User: How can a nanobody grip a site where acidic and basic side chains surround a short hydrophobic strand? It has to cover the nonpolar surface without stranding charged or polar groups away from water. The target is bacterial 6-carboxy-5,6,7,8-tetrahydropterin synthase.

Target sequence: MYTVSKTFSFCYGHRLVGDHTKCRHLHGHTAKVTISLRQEKLDEKGMVVHFAKLKETIGKWIDDEIDHTMLLSENDPIKEMLAKSGERFLLLPFSPTAENLARYIFEKTKEFGFPVEQVELWESENAKAMYSI

Starting nanobody: EVQLVESGGGLVQAGGSLRLFCAASGFTVSNYLTAWLRQAPGKRREWVAMILRSGDTIYADSVKDRFTISRDNAKNTVSLQMNSLKPEDTAIYFCAANELDSVPRDDGYQHWGQGTQVTVSS

Predicted complex (target, then binder):
């Protein structure tokens, strides 16, 4: 089995509604996401996939939808204040934890047709969440 | 092949009412965030109202309690009921939509209608 990985950098803001720590307040991360693909056979050119295809699909989607964006649970009441202020945000049907975001990016990568094995999201130099098969 | 077509614009006296319609084709309106925006002459385009996939609605302060956004899934349309109209409501009104409940900064919506003129005379 062959495995290849590509890392993308982005930043996002969020909060965890109902959390008992400082995470209940709006805050942000400079994050790195590593997407790992796994395949039994290489293509004619000896690759699992050309990395440019990842950049053009999931990389662009991250840039367009996640990067520089406030990520909120769809039930977060702050959405009205953010909308009135002209802020950029995305409402999600789950709490925007690192764990859920790793899974979200995993599923989106799968929708683009890639043989994704694992997504690893670093929200700081020392903290990561991972979603894998 | 996604299209949004606005209708219902026109000339109305201050204090009057008008209903705008946004007809969608190429997608199902209940799967998209839909917004109304407006642009007055010489001004930046501004957000007016939005309806989320859940059916939740959000309004700009300038139109709250006067305007109502609603969705008709059977007709695949979104509408904007505008009551108690003021001359400052004069603008071109645009329907816009995004996949997911993504609210873009500025004019970053994926799909736009052509706009419909609303003119409120004093």
């Amino acid at each position: 089995m062959y495995t290849v990985s590509k890392t993308f950098s982005f930043c996002y803001g969020h909060r965890l509604v109902g959390d008992h720590t400082k995470c209940r307040h709006l805050h942000g991360h400079t994050a790195k996401v590593t997407i790992s693909l796994r395949q039994e056979k290489l293509d004619e050119k000896g690759m699992v996939v050309h990395f440019a295809k990842l950049k053009e699909t999931i990389g662009k989607w991250i840039d367009d939808e996640i990067d520089h964006t406030m990520l909120l649970s769809e039930n977060d009441p702050i959405k009205e204040m953010l909308a009135k202020s002209g802020e950029r945000f995305l409402l999600l049907p789950f709490s925007p934890t690192a764990e859920n975001l790793a899974r979200y990016i995993f599923e989106k990568t799968k929708e683009f047709g890639f043989p994704v094995e694992q997504v690893e999201l670093w929200e700081s130099e020392n903290a990561k969440a991972m979603y894998s098969i | 092949e996604v299209q949004l077509v606005e209708s219902g614009g026109g000339l109305v006296q201050a204090g009057g009412s008008l209903r705008l319609f946004c007809a969608a084709s190429g997608f199902t309106v209940s799967n998209y965030l839909t917004a109304w925006l407006r642009q007055a002459p010489g001004k930046r385009r501004e957000w007016v109202a939005m309806i989320l996939r859940s059916g939740d609605t959000i309004y700009a302060d300038s139109v709250k309690d006067r305007f109502t956004i609603s969705r008709d899934n059977a007709k695949n349309t979104v509408s904007l009921q505008m009551n108690s109209l003021k001359p400052e409501d004069t603008a071109i009104y645009f329907c816009a939509a995004n996949e997911l409940d993504s609210v873009p900064r500025d004019d970053g919506y994926q799909h736009w209608g052509q706009g419909t003129q609303v003119t409120v005379s004093s």

Expert: Every structure and outcome here comes from prediction, not measurement. Numbering runs sequentially along each chain, without an antibody scheme. Initially, the binder's CDR3 lies along target strand F89 to L91, while CDR2 and the framework meet the target helix bearing K79, E80, A83 and K84.

User: What does D101->N do in CDR3?

Expert: Binder D101 rests against target L91, and their backbones share a hydrogen bond. The mutation weakens the modelled interaction. The variant cannot be placed reliably, so its contacts offer no explanation.

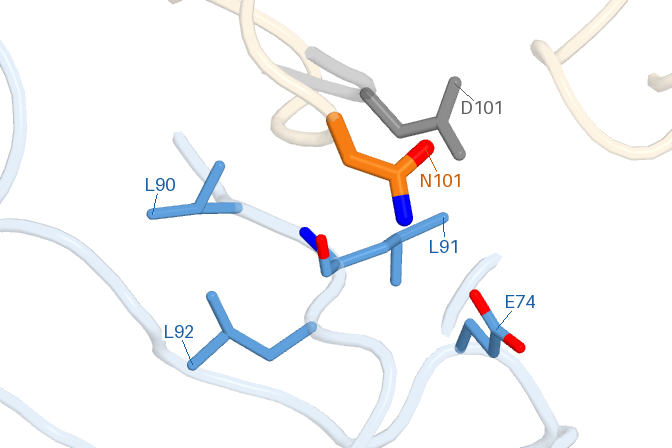
D101->N overlaid on the earlier pose near target E74, L90, L91 and L92, with the old side chain gray, the new orange and target residues blue. Each close-up shows one of several predicted models, with close polar atoms joined by dashes; a bond that most other predictions lack is treated as absent in the text.

User: And S102->T next door?

Expert: Binder S102 hydrogen-bonds to target E65. The calculation favors threonine, making this the running best. The pose shifts, and T102 bonds with E65 through both side chain and backbone while touching target R88 and L90. Its extra methyl probably adds packing while preserving the hydroxyl. Elsewhere, salt bridges rearrange and binder D101 loses its backbone bond to target L91.

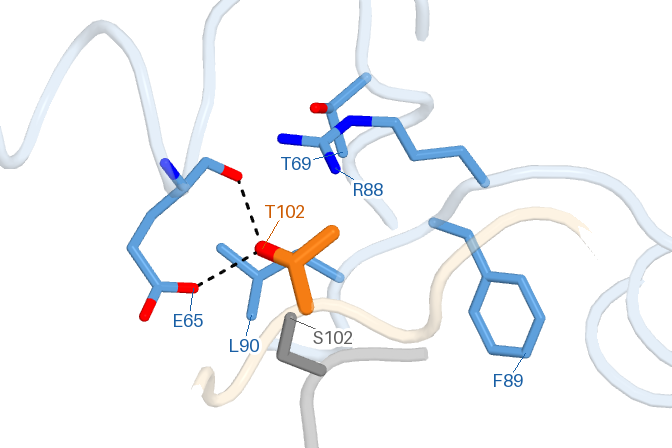
S102->T with target E65, T69, R88, F89 and L90.

User: What about Y59->F in CDR2?

Expert: Binder Y59 only grazes target E80. The modelled interaction is essentially unchanged, so tyrosine stays. Phenylalanine is just as peripheral, suggesting the hydroxyl contributes little.

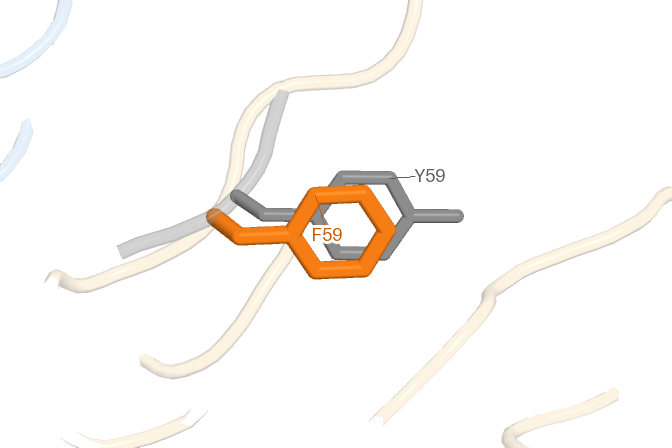
Y59->F, with no target residue near enough to draw.

User: How does T102->L fare?

Expert: Binder T102 has those hydrogen bonds to target E65, plus its packing. Leucine is disfavored by the calculation. It still touches target E65, R88 and L90 but forms none of the bonds, so packing alone seems a poor substitute.

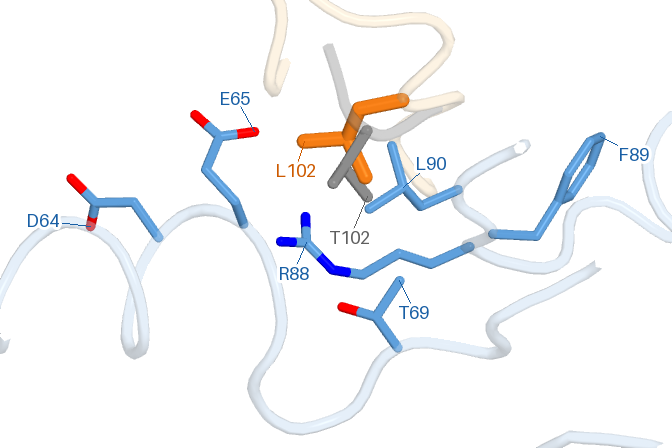
T102->L among target D64, E65, R88, F89 and L90.

User: What about D106->I/G108->E in CDR3?

Expert: Binder D106 lies against target G86, bonded backbone to backbone, while binder G108 has no lasting contact. The modelled interaction gets stronger, and both mutations join the running best. I106 keeps the same contacts and E108 finds no steady partner, so the gain is unexplained and neither can be credited alone.

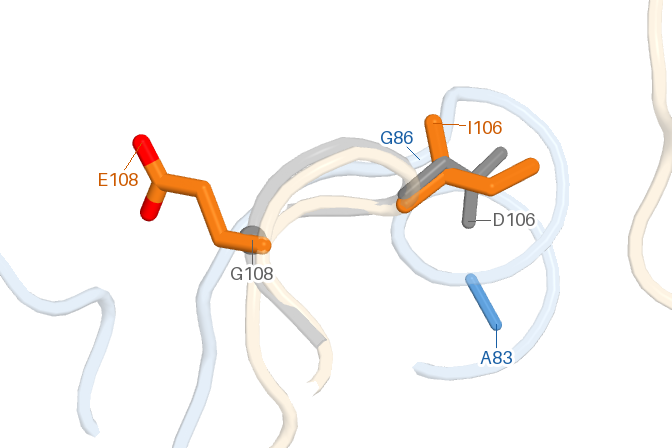
D106->I/G108->E with target A83 and G86.

User: And M50->W/P104->K?

Expert: Binder M50, in CDR2, brushes target A83, and P104, in CDR3, skims target G86, E87 and R88. The calculation strongly disfavors the pair. In a shifted pose, W50 meets target A83 and F89, and K104 forms a salt bridge with target E65. Tryptophan's bulk or the loss of proline's rigidity may outweigh these contacts, but the effects cannot be separated.

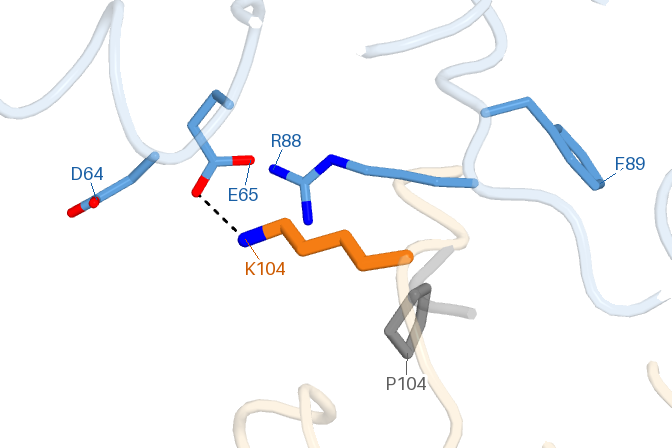
P104->K with target D64, E65, R88 and F89.

User: What happens with D56->R in CDR2?

Expert: Binder D56 sits near target E74, another negative charge. With arginine, the modelled interaction gets much weaker. R56 does pair with E74, hydrogen-bond to target L91's backbone and touch target P93. However, binder W47 leaves target A83 and K84, and binder I58 leaves target F89. Accommodating the long side chain may cost more than the salt bridge returns.

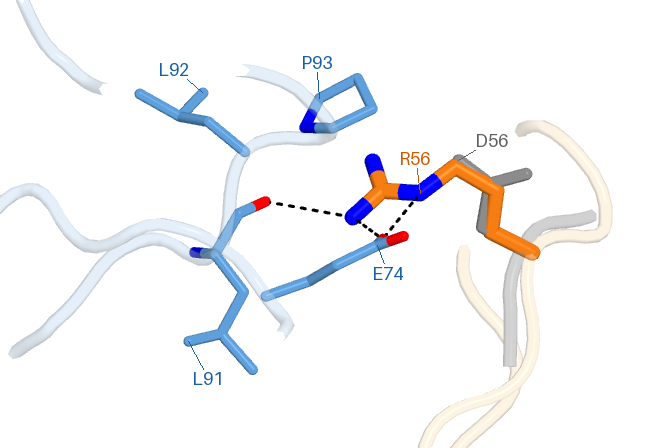
D56->R near target E74, L91, L92 and P93, with the old binder overlaid on the new pose.

User: How about I58->L nearby?

Expert: Binder I58 leans on target F89. Leucine is favored by the calculation and enters the running best. It reaches both target K79 and F89, probably because branching farther from the backbone fits better between helix and strand. Target E80 also loses a repulsive neighbor, binder D61, and a salt bridge with binder K64.

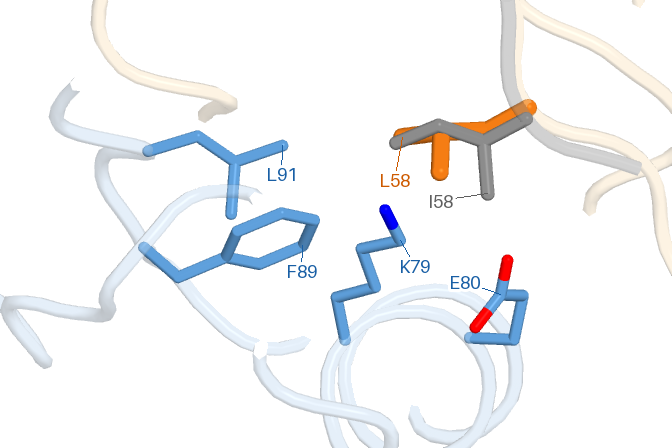
I58->L with target K79, E80, F89 and L91.

User: What does L52->Y do in CDR2?

Expert: Binder L52 sits against target L91. The modelled interaction weakens sharply. Tyrosine still touches L91, but binder L58 loses target F89 and binder T102 loses target L90, suggesting that the larger ring disturbs packing elsewhere.

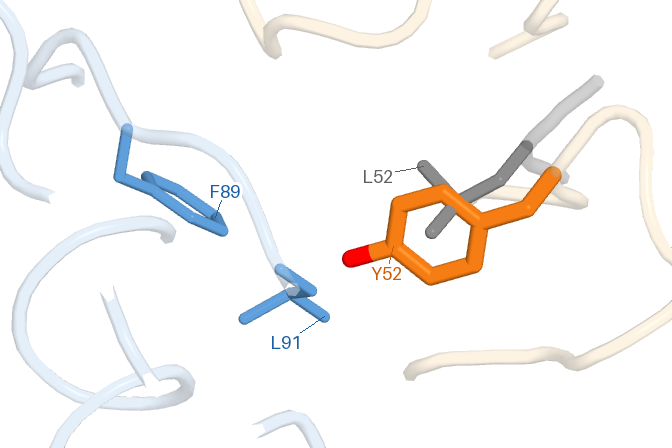
L52->Y beside target F89 and L91.

User: And L100->A in CDR3?

Expert: Binder L100 covers target D64 and E65. The calculation has no clear preference, so leucine remains. Alanine hardly reaches E65, and binder D101 no longer sits close to that like charge. Either leucine's packing matters little, or reduced repulsion offsets its loss.

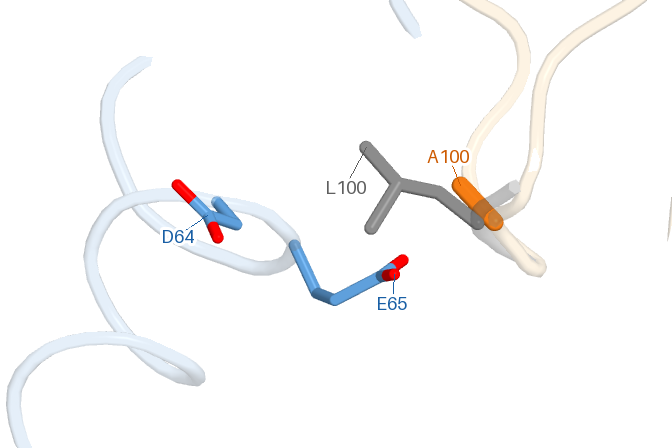
L100->A beside target D64 and E65.

User: What about N98->Y in the same loop?

Expert: Binder N98 has no persistent target contact. Tyrosine strengthens the modelled interaction, giving a new running best. Y98 hydrogen-bonds to target R88, which also gains a salt bridge with binder E108. Binder T102 now touches target F89, though binder I106 loses its packing against target G86. The longer side chain may help hold R88 where the loop can engage it.

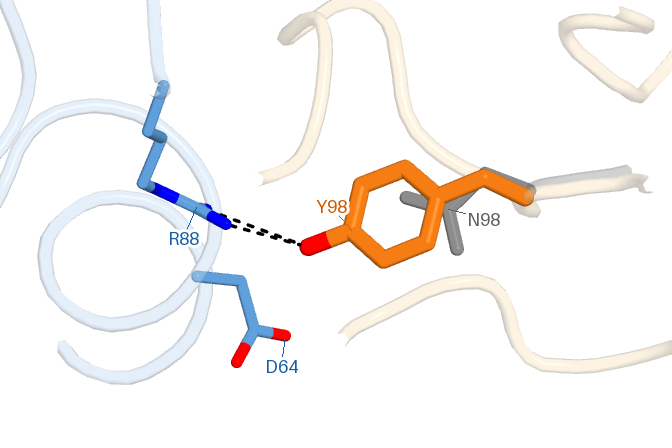
N98->Y with target D64 and R88.

User: How does L100->V compare with that running best?

Expert: Binder L100 still lies over target D64 and E65. Valine is heavily disfavored by the calculation. It retains only the E65 contact, but lost packing is an unconvincing cause, since alanine is tolerated in the earlier background. Branching next to the backbone may strain the loop.

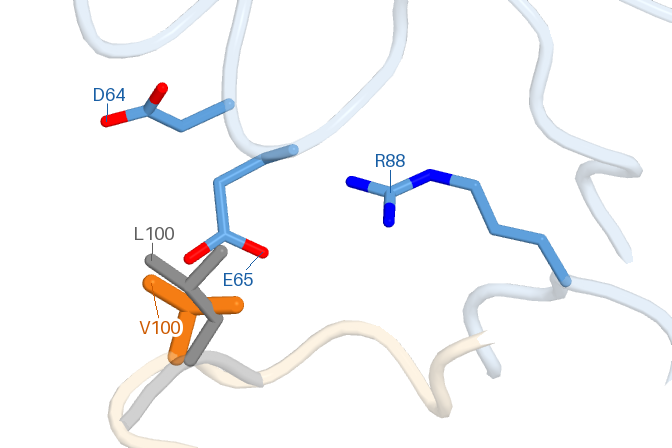
L100->V with target D64, E65 and R88.

User: What does L52->Y do with Y98 present?

Expert: Binder L52 now makes only glancing contact with target L91. Again the modelled interaction is far weaker. No dependable pose emerges, so crowding by the ring remains a guess.

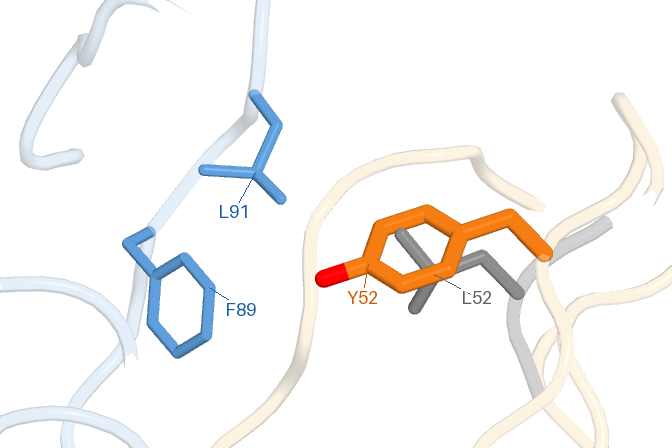
L52->Y near target F89 and L91.

User: And T102->L in this background?

Expert: Binder T102 bonds to target E65 and nestles against target R88, F89 and L90. The calculation disfavors leucine by a wide margin. The variant's placement is uncertain, but losing the hydroxyl is again a plausible cause.

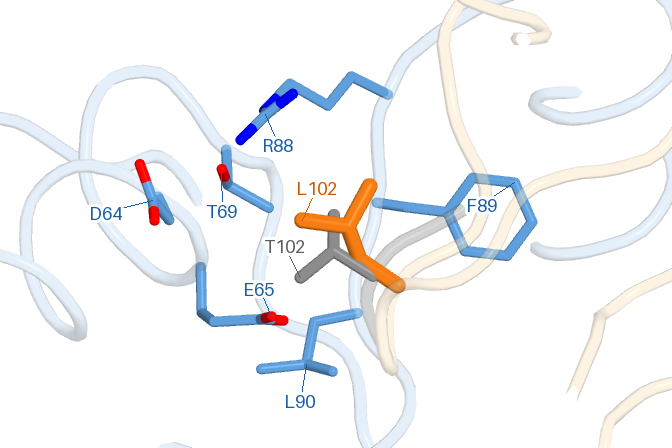
T102->L near target E65, T69, R88, F89 and L90.

User: What about T102->Y?

Expert: This replaces the same threonine between target E65 and the strand. The modelled interaction becomes much weaker, with no trustworthy pose. Tyrosine has a hydroxyl, but probably carries it too far out, on a ring too large for the space.

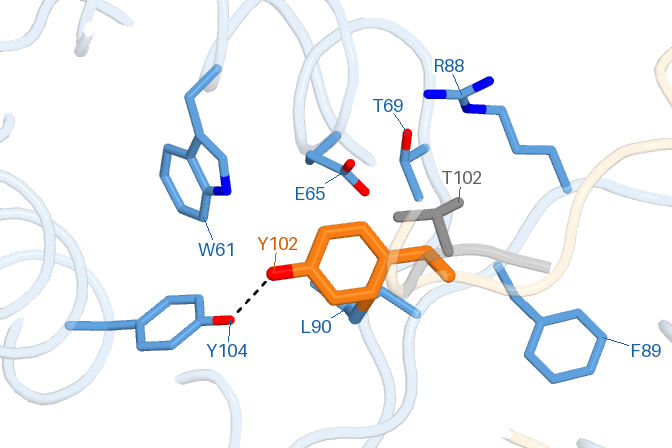
T102->Y among target W61, E65, R88, F89 and L90.

User: How does V103->Y fare in CDR3?

Expert: Binder V103 presses against target F89 and pairs with its backbone. Tyrosine is strongly disfavored by the calculation. There is no reliable structure to interpret, though a bulky ring could obstruct that pairing.

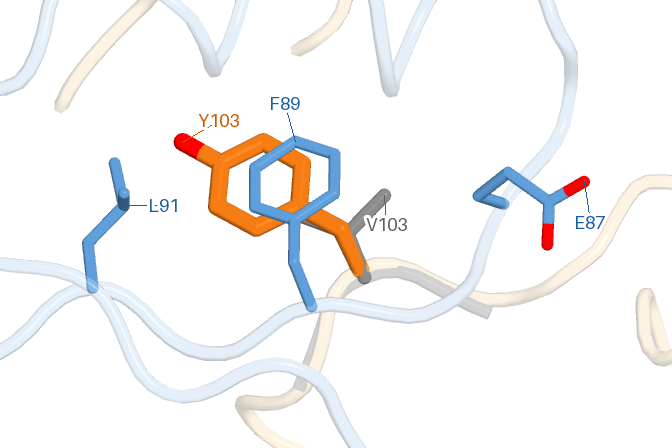
V103->Y with target E87, F89 and L91.

User: And D56->I?

Expert: Binder D56 remains near the negative target E74. The modelled interaction holds about level, so aspartate stays. Isoleucine removes the repulsion and touches target E74 and L91, which suggests that this charge mismatch is not a major limitation.

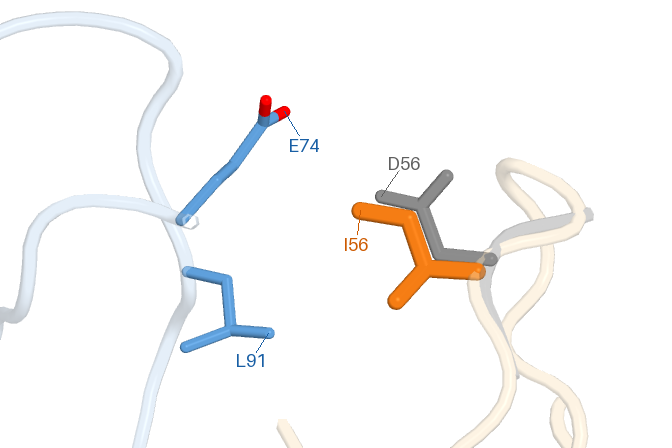
D56->I beside target E74 and L91.

User: Which design is best overall?

Expert: The nanobody carrying I58->L/N98->Y/S102->T/D106->I/G108->E. Its modelled interaction is far stronger than the starting design's, and its interface is predicted with confidence.

Final sequence: EVQLVESGGGLVQAGGSLRLFCAASGFTVSNYLTAWLRQAPGKRREWVAMILRSGDTLYADSVKDRFTISRDNAKNTVSLQMNSLKPEDTAIYFCAAYELDTVPRIDEYQHWGQGTQVTVSS

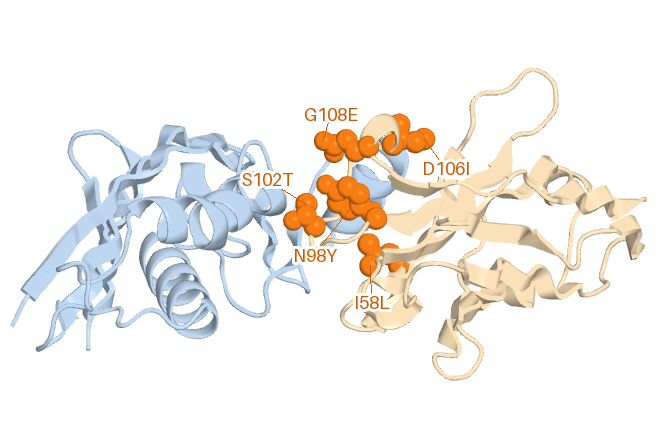
The whole final complex, with the target pale blue, the binder pale orange and side chains that differ from the start as orange spheres.

User: What does this target want from a binder?

Expert: The predictions favor a CDR3 that bonds to the target's backbone, through binder V103 at target F89 and binder I106 at target G86. Binder position 102 does best with threonine, small enough to pack by the strand while hydrogen-bonding to target E65. Target R88 suits polar partners with reach, here binder Y98 and E108, although E108's own contribution is not isolated. Against the target helix, the favored design places hydrophobic W47 and L58.

The predictions disfavor tyrosine at binder positions 52, 102 and 103, leucine at 102, valine at 100, asparagine at 101, arginine at 56 and the M50->W/P104->K pair. An added salt bridge is not expected to help when it comes with disruption of the surrounding fit.